# A nanobody against a DUF5348 domain

The target was a DUF5348 domain-containing protein from an Alicyclobacillaceae bacterium, possibly a single domain of that protein. All structures and binding outcomes here were computed rather than measured.

Target sequence: MRTGNLRYDVQTSHWVFENQKEGCHSGEALEFKIGNRYVYGRLEFKTDWYVIFSDARFFLMPEWVYPVRIV

Starting nanobody, numbered sequentially rather than by an antibody scheme: QVQLQESGGGLVQAGGSLRLSCAASGRTSSIKVVGWFRQAPGKEREFVAAINWVFDITKYVDSVKGRFTISRDNSKNTVYLEMNSLKPEDTAVYYCGAAGDISARPSNERDYDYWGQGTQVTVSS

Here is the predicted structure of the unmutated complex.
């Protein structure tokens, strides 16, 4: 497991984990840090990027840098 | 409804420090984002810093990075703005705002639902 930051790359219009060259794809899963826990979330693109946590979904805002981990 | 009360403003010499407080009351469980904005005379209100209460992440305007720190008191519904290495250009009325939408854009004042009355910060040279 690798912890790190998920940042929006305006050049490619994709969310990028750390220094990886390729951005995340729609449908890709990773864990978001919420409090002291990492919560499974699936990235989706439909007009805008959002994350789905179980039954909830939230738009990802480019100005935020989200602490995540990949399995 | 949410009520916000700023405090901690004042007069300070350049290079000095101040700590602003934004105390929230009312339906505080609905708050997801708290932001600090400032407005100098004759200028538009500008973004300073914000904290997202869900992801525990922060955002700063570039001109304050490394000098200002936004934080939250876990035991109180209070957000702080610690301002160090103050410059005359930091002189402004500082406002705190609160947003109930987890997807609120931190730098967009229109995304904030509640506002305090402001506290004056004056930095003399």

The starting design gathered Val33 of CDR1, Asn52, Ile57 and Lys59 of CDR2, and Pro106 of CDR3 around the target's exposed loop residue Trp64. Its Phe55 lay against a hydrophobic patch formed by target Phe32, Ile34, Phe53 and Tyr66. In CDR3, Ile102 met target Phe58, Ser103 touched target Phe59 and Met61, and Arg105 and Ser107 made polar contacts with target Glu63. This design was the current lead as the rounds began.

## Round 1: P106D

P106D sent predicted binding far below that of the current lead. Pro106 had rested against target Glu63 and Trp64, and the variant could not be placed reliably. Aspartate probably removed a rigid, nonpolar surface while bringing negative charge near the glutamate.

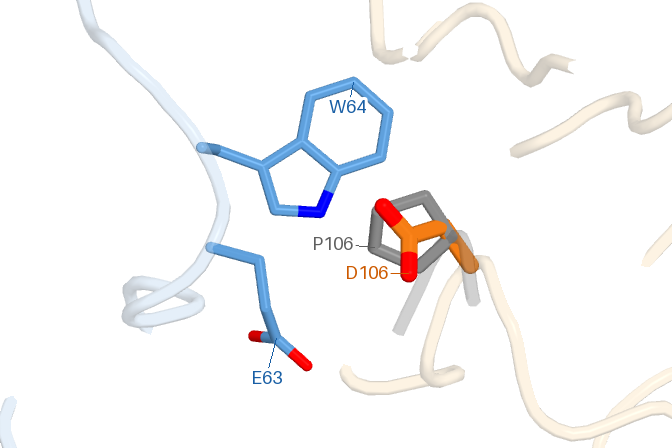
P106D beside target Glu63 and Trp64, with the old side chain gray, the new one orange and target residues blue. Dashes in these pictures mark polar contacts in a single prediction; a bond that most other predictions lack is treated as absent in the text.

## Round 2: S103N

The computed verdict on S103N was an improved binder, which became the current lead. Ser103 had hydrogen-bonded to the backbone of target Phe59, whereas Asn103 kept only the contact with target Met61.

Elsewhere, binder Val54 and Phe55 reached target Phe58, and binder Lys59 gained a hydrogen bond to the Glu63 backbone. Phe55 left target Phe32, and Ile102 left Phe58. The benefit may have come from this wider resettling.

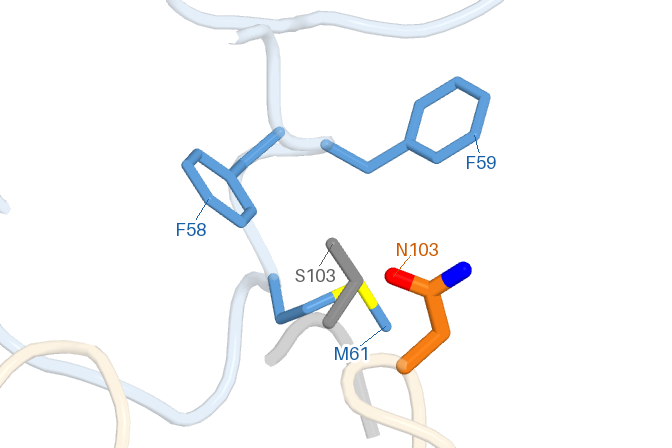
S103N with target Phe58, Phe59 and Met61.

## Round 3: P106K

With P106K, the nanobody was predicted to bind far more loosely. Proline's contacts with target Glu63 and Trp64 gave way to an uncertain pose. Since both charges had fared badly here, the likelier common cause was loss of the ring, which restrains the backbone and sits well against an aromatic face.

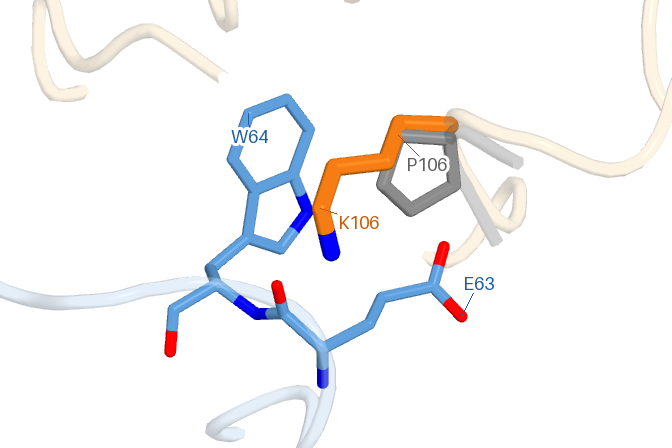
P106K with target Glu63 and Trp64.

## Round 4: D111S

D111S was a loss for predicted binding. Neither aspartate nor serine at this CDR3 position touched the target consistently, so the contacts offered no explanation.

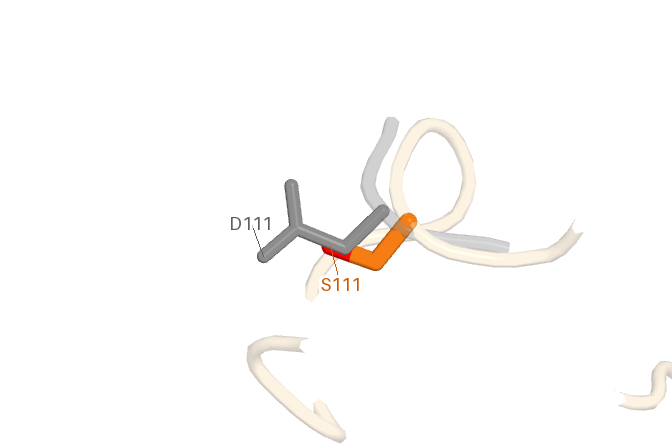
D111S, with no target residue close enough to be drawn.

## Round 5: V33I

The V33I swap seemed to help predicted binding and was carried forward. Both side chains met target Trp64, but isoleucine's extra carbon may have covered the indole ring more fully. Binder Phe55 also traded target Ile34 for target Val51.

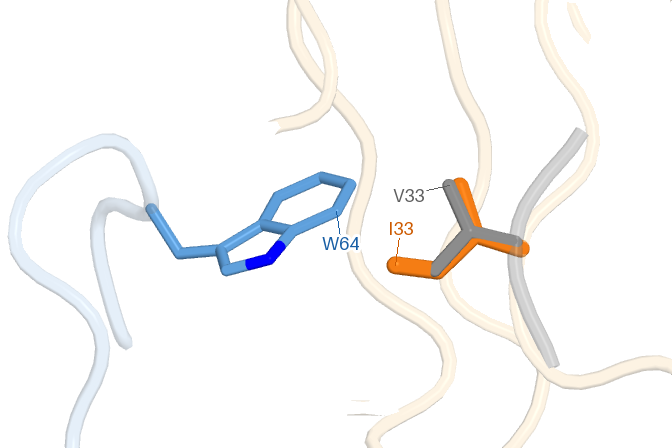
V33I with target Trp64.

## Round 6: F55L

F55L brought modelled binding sharply down against the current lead. Phe55 had touched target Val51, Phe53, Phe58 and Tyr66, while leucine reached only Ile34 and Tyr66. Binder Asp56 also lost a hydrogen bond to the backbone of target Gly35. A smaller, branched side chain apparently could not span this aromatic patch.

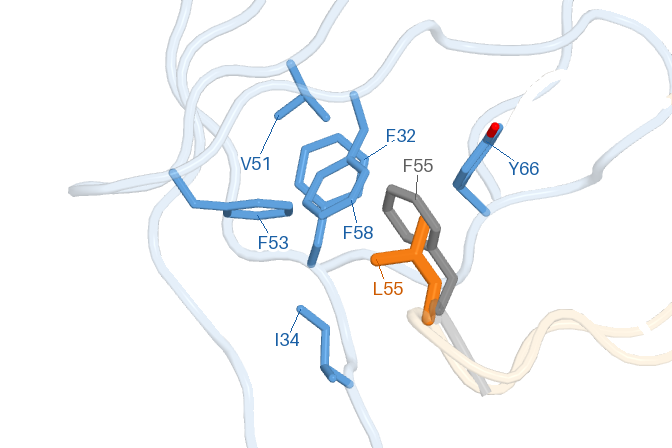
F55L with target Phe32, Ile34, Val51, Phe53, Phe58 and Tyr66.

## Round 7: I102V+P106L

The I102V+P106L variant was predicted to be a severely impaired binder. Ile102 had only grazed target Met61, Pro106 had lain against Glu63 and Trp64, and no dependable pose remained. The swaps were not separated, but the result fitted a need for proline that hydrophobicity alone could not meet.

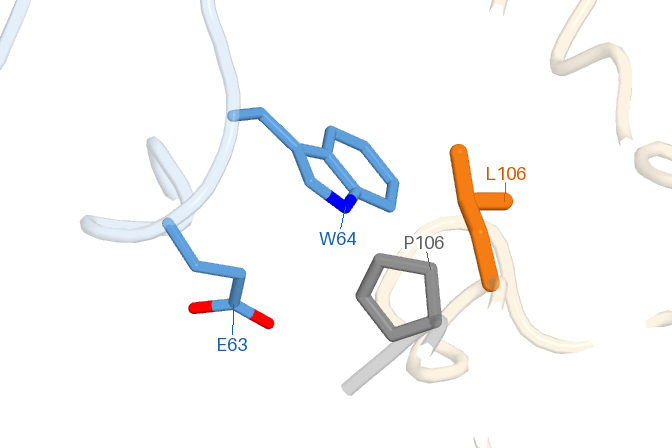
P106L with target Glu63 and Trp64.

## Round 8: F55N+R105Y

With F55N+R105Y, expected binding was much looser. Phe55 had occupied the target's hydrophobic patch, while Arg105 had by then only brushed target Glu63. The variant's placement was uncertain. A small polar amide would suit that patch poorly, although the tyrosine may have contributed too.

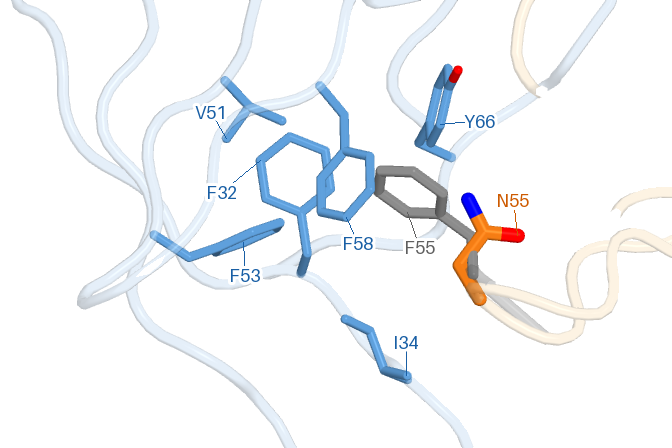
F55N, laid onto the earlier design's pose, with target Phe32, Ile34, Val51, Phe53, Phe58 and Tyr66.

## Round 9: N103I

N103I counted as a predicted loss for binding. Isoleucine kept asparagine's contact with target Met61 and added target Phe59. Serine had also touched both and trailed asparagine, so reaching Phe59 was evidently no advantage in itself. The contacts left the preference unexplained.

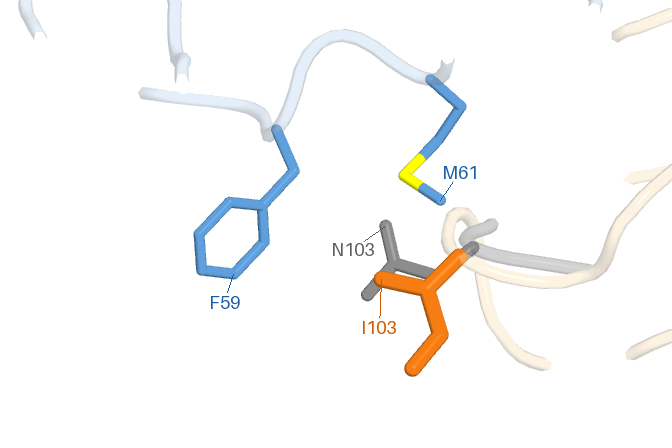
N103I with target Phe59 and Met61.

## Round 10: D56N

The D56N swap seemed to hurt predicted binding. Asp56 in CDR2 had sat against target Gly35 and hydrogen-bonded to its backbone. Asparagine hardly reached it, and binder Phe55 lost target Val51. The neutral amide was probably a weaker hydrogen-bond acceptor than the carboxylate.

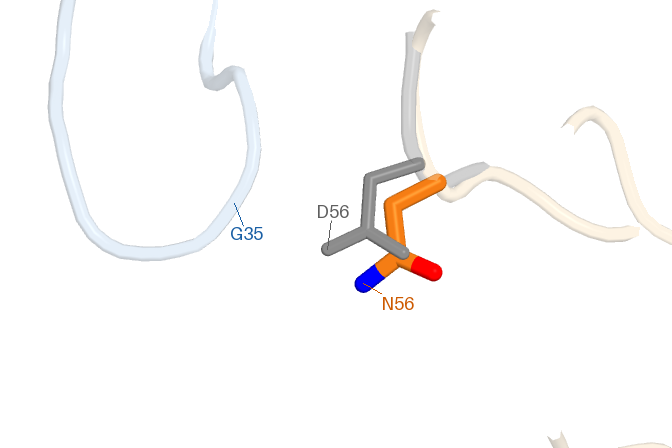
D56N with target Gly35.

## Round 11: A50G+K59H

A50G+K59H left computed binding far below the current lead's. CDR2 position 50 still skimmed target Trp64, and histidine retained lysine's contacts with Glu63 and Trp64, including the backbone hydrogen bond.

However, binder Asp56 lost target Gly35, Phe55 traded target Val51 for Ile34, and Asn103 gained target Phe59. Glycine's flexibility or the loss of positive charge near Glu63 could have unsettled the fit.

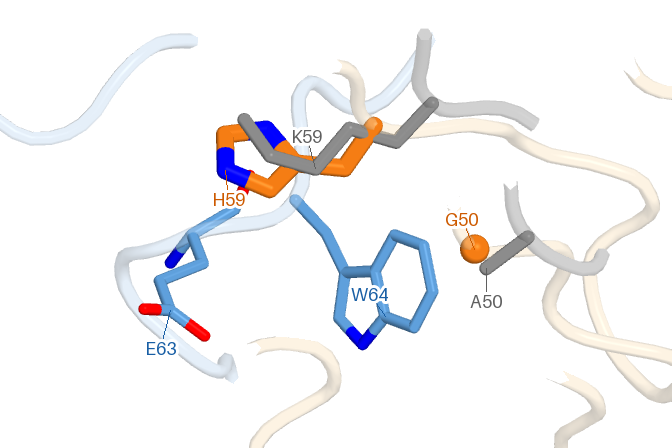
A50G+K59H with target Glu63 and Trp64.

## Round 12: I51V

The predicted verdict on I51V was a roughly equivalent binder, and the current lead stood. Both residues made only glancing contact with target Trp64, so shortening this CDR2 side chain probably changed little at the interface.

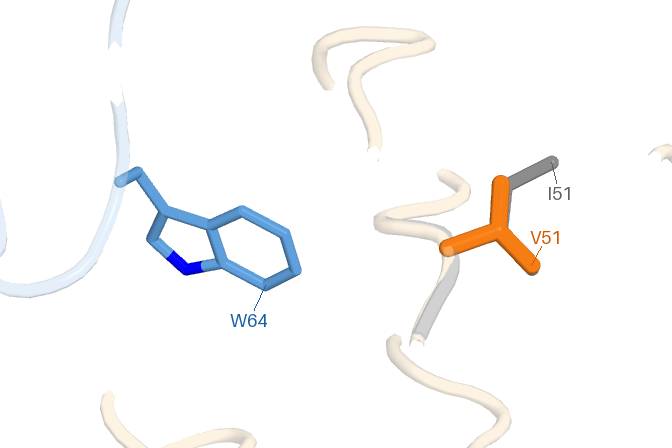
I51V with target Trp64.

## Round 13: I33Y

With I33Y, the nanobody was expected to hold the target far more loosely. Ile33 had nestled against target Trp64, but the tyrosine variant had no trustworthy pose. A rigid ring with a polar tip may have fitted this spot less well than a compact aliphatic group.

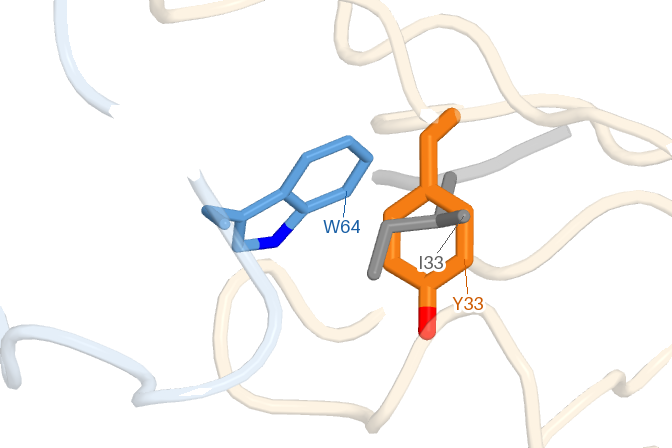
I33Y with target Trp64.

## Round 14: W53L+I57A

W53L+I57A was a gain for predicted binding, and both swaps entered the current lead. Binder position 53 made no consistent target contact before or after. Ala57 kept isoleucine's contacts with target Trp64 and Tyr66 but gave up Pro67.

Binder Ala50 now rested against Trp64, and Asp56 exchanged its Gly35 hydrogen bond for a salt bridge with target Lys33. Phe55 traded target Val51 for Ile34, and Val54 left target Phe58. Less bulk may have let CDR2 settle better, though neither swap could be credited alone.

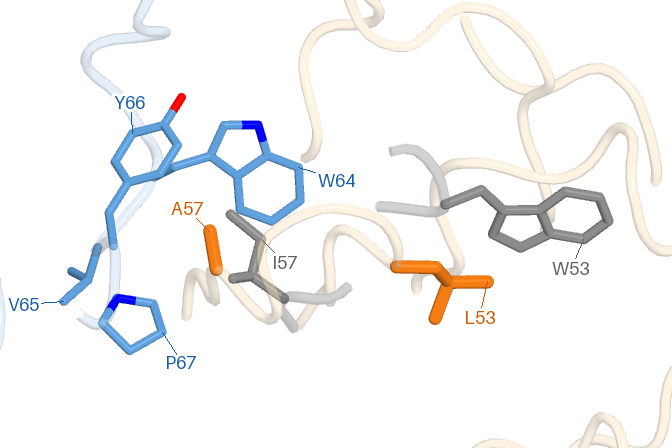
W53L+I57A with target Trp64, Val65, Tyr66 and Pro67.

## Round 15: I33R+N52D

Under I33R+N52D, modelled binding fell steeply from the current lead's. Both positions still touched target Trp64, while binder Ile102 lost the contact with target Phe58 that it had regained. Burying two charged groups beside the indole may have been costly, but their separate effects were unknown.

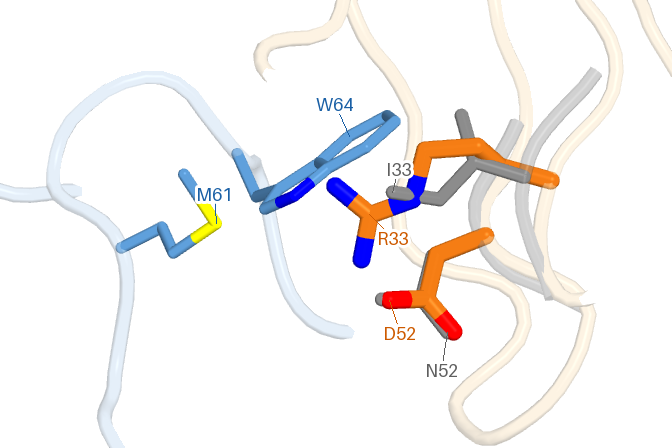
I33R+N52D with target Met61 and Trp64.

## Round 16: I33W+K59H

I33W+K59H was judged an impaired binder in the predictions. Tryptophan kept the contact with target Trp64. Histidine kept lysine's contacts and hydrogen-bonded to the Glu63 backbone, while binder Arg105 formed a salt bridge with Glu63. These additions did not explain the decline, though they showed that position 33 could hold a large ring without the pose being lost.

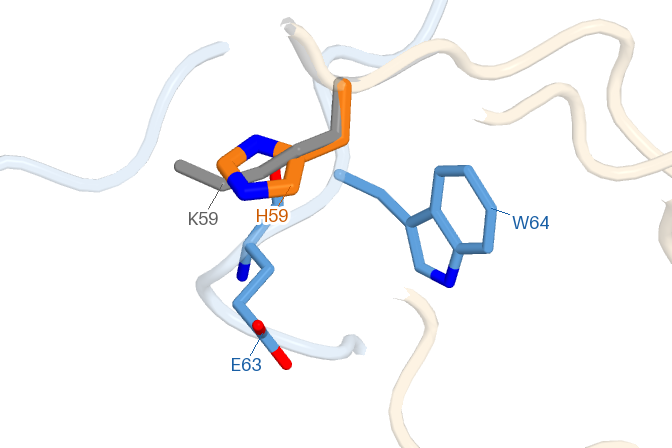
K59H with target Glu63 and Trp64.

## Round 17: F55W

With F55W, predicted binding was far looser. Tryptophan retained phenylalanine's contacts with target Phe32, Ile34, Phe53, Phe58 and Tyr66, and added Val51. Yet binder Ile102 lost Phe58, and Ser107 lost a hydrogen bond to target Glu63. The larger ring may have filled the patch at the expense of CDR3's fit.

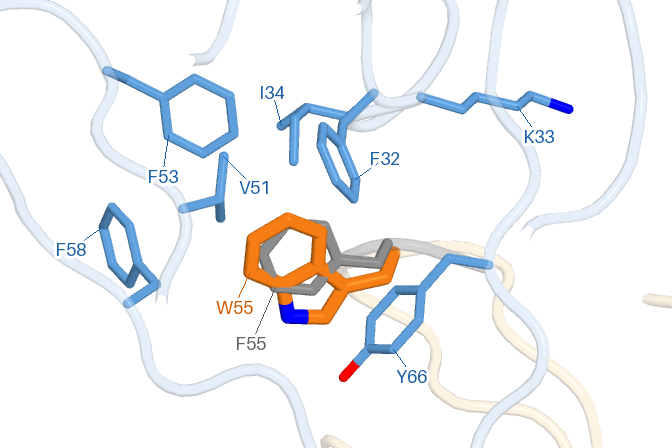
F55W with target Phe32, Lys33, Ile34, Val51, Phe53, Phe58 and Tyr66.

## What the target wanted

The best design came from round 14 and carried V33I+W53L+I57A+S103N. It had a confidently modelled interface and was predicted to bind far better than the start.

Final sequence: QVQLQESGGGLVQAGGSLRLSCAASGRTSSIKIVGWFRQAPGKEREFVAAINLVFDATKYVDSVKGRFTISRDNSKNTVYLEMNSLKPEDTAVYYCGAAGDINARPSNERDYDYWGQGTQVTVSS

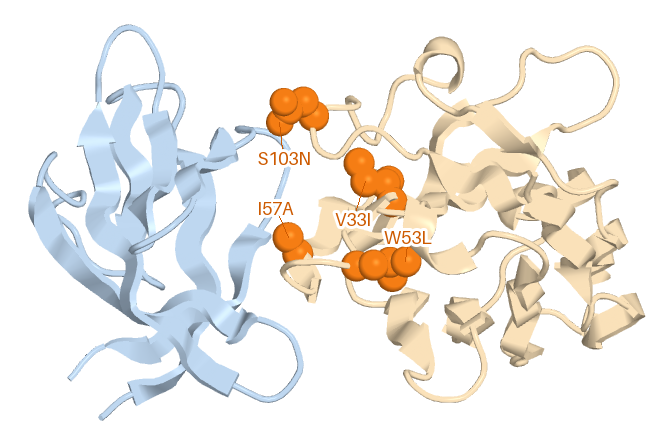
The final complex, with the target pale blue, the binder pale orange and side chains that differ from the start as orange spheres.

The predictions favored a close, largely nonpolar enclosure for target Trp64, built from binder Ile33, Ala50, Asn52, Ala57, Lys59 and Pro106. Isoleucine was the best residue tried at position 33, and every variant lacking Pro106 fared far worse. On the target's hydrophobic patch, binder position 55 favored phenylalanine, with leucine apparently too small and tryptophan too large. Binder Ile102 added cover at target Phe58.

Polar contacts bordered this core: binder Asp56 paired with target Lys33, Ser107 hydrogen-bonded to target Glu63, and Thr58 made a backbone hydrogen bond with target Val65. The predictions preferred aspartate to asparagine at binder position 56, asparagine at 103, and the smaller Leu53 and Ala57 as a pair.

They disfavored replacing Pro106 or Phe55, swapping Asp111 for serine, and every variant with an aromatic or charged residue at 33 or histidine at 59, though most of those last changes came in pairs. Added contacts alone were a poor guide, since several swaps touched more of the target and were still predicted to bind less well.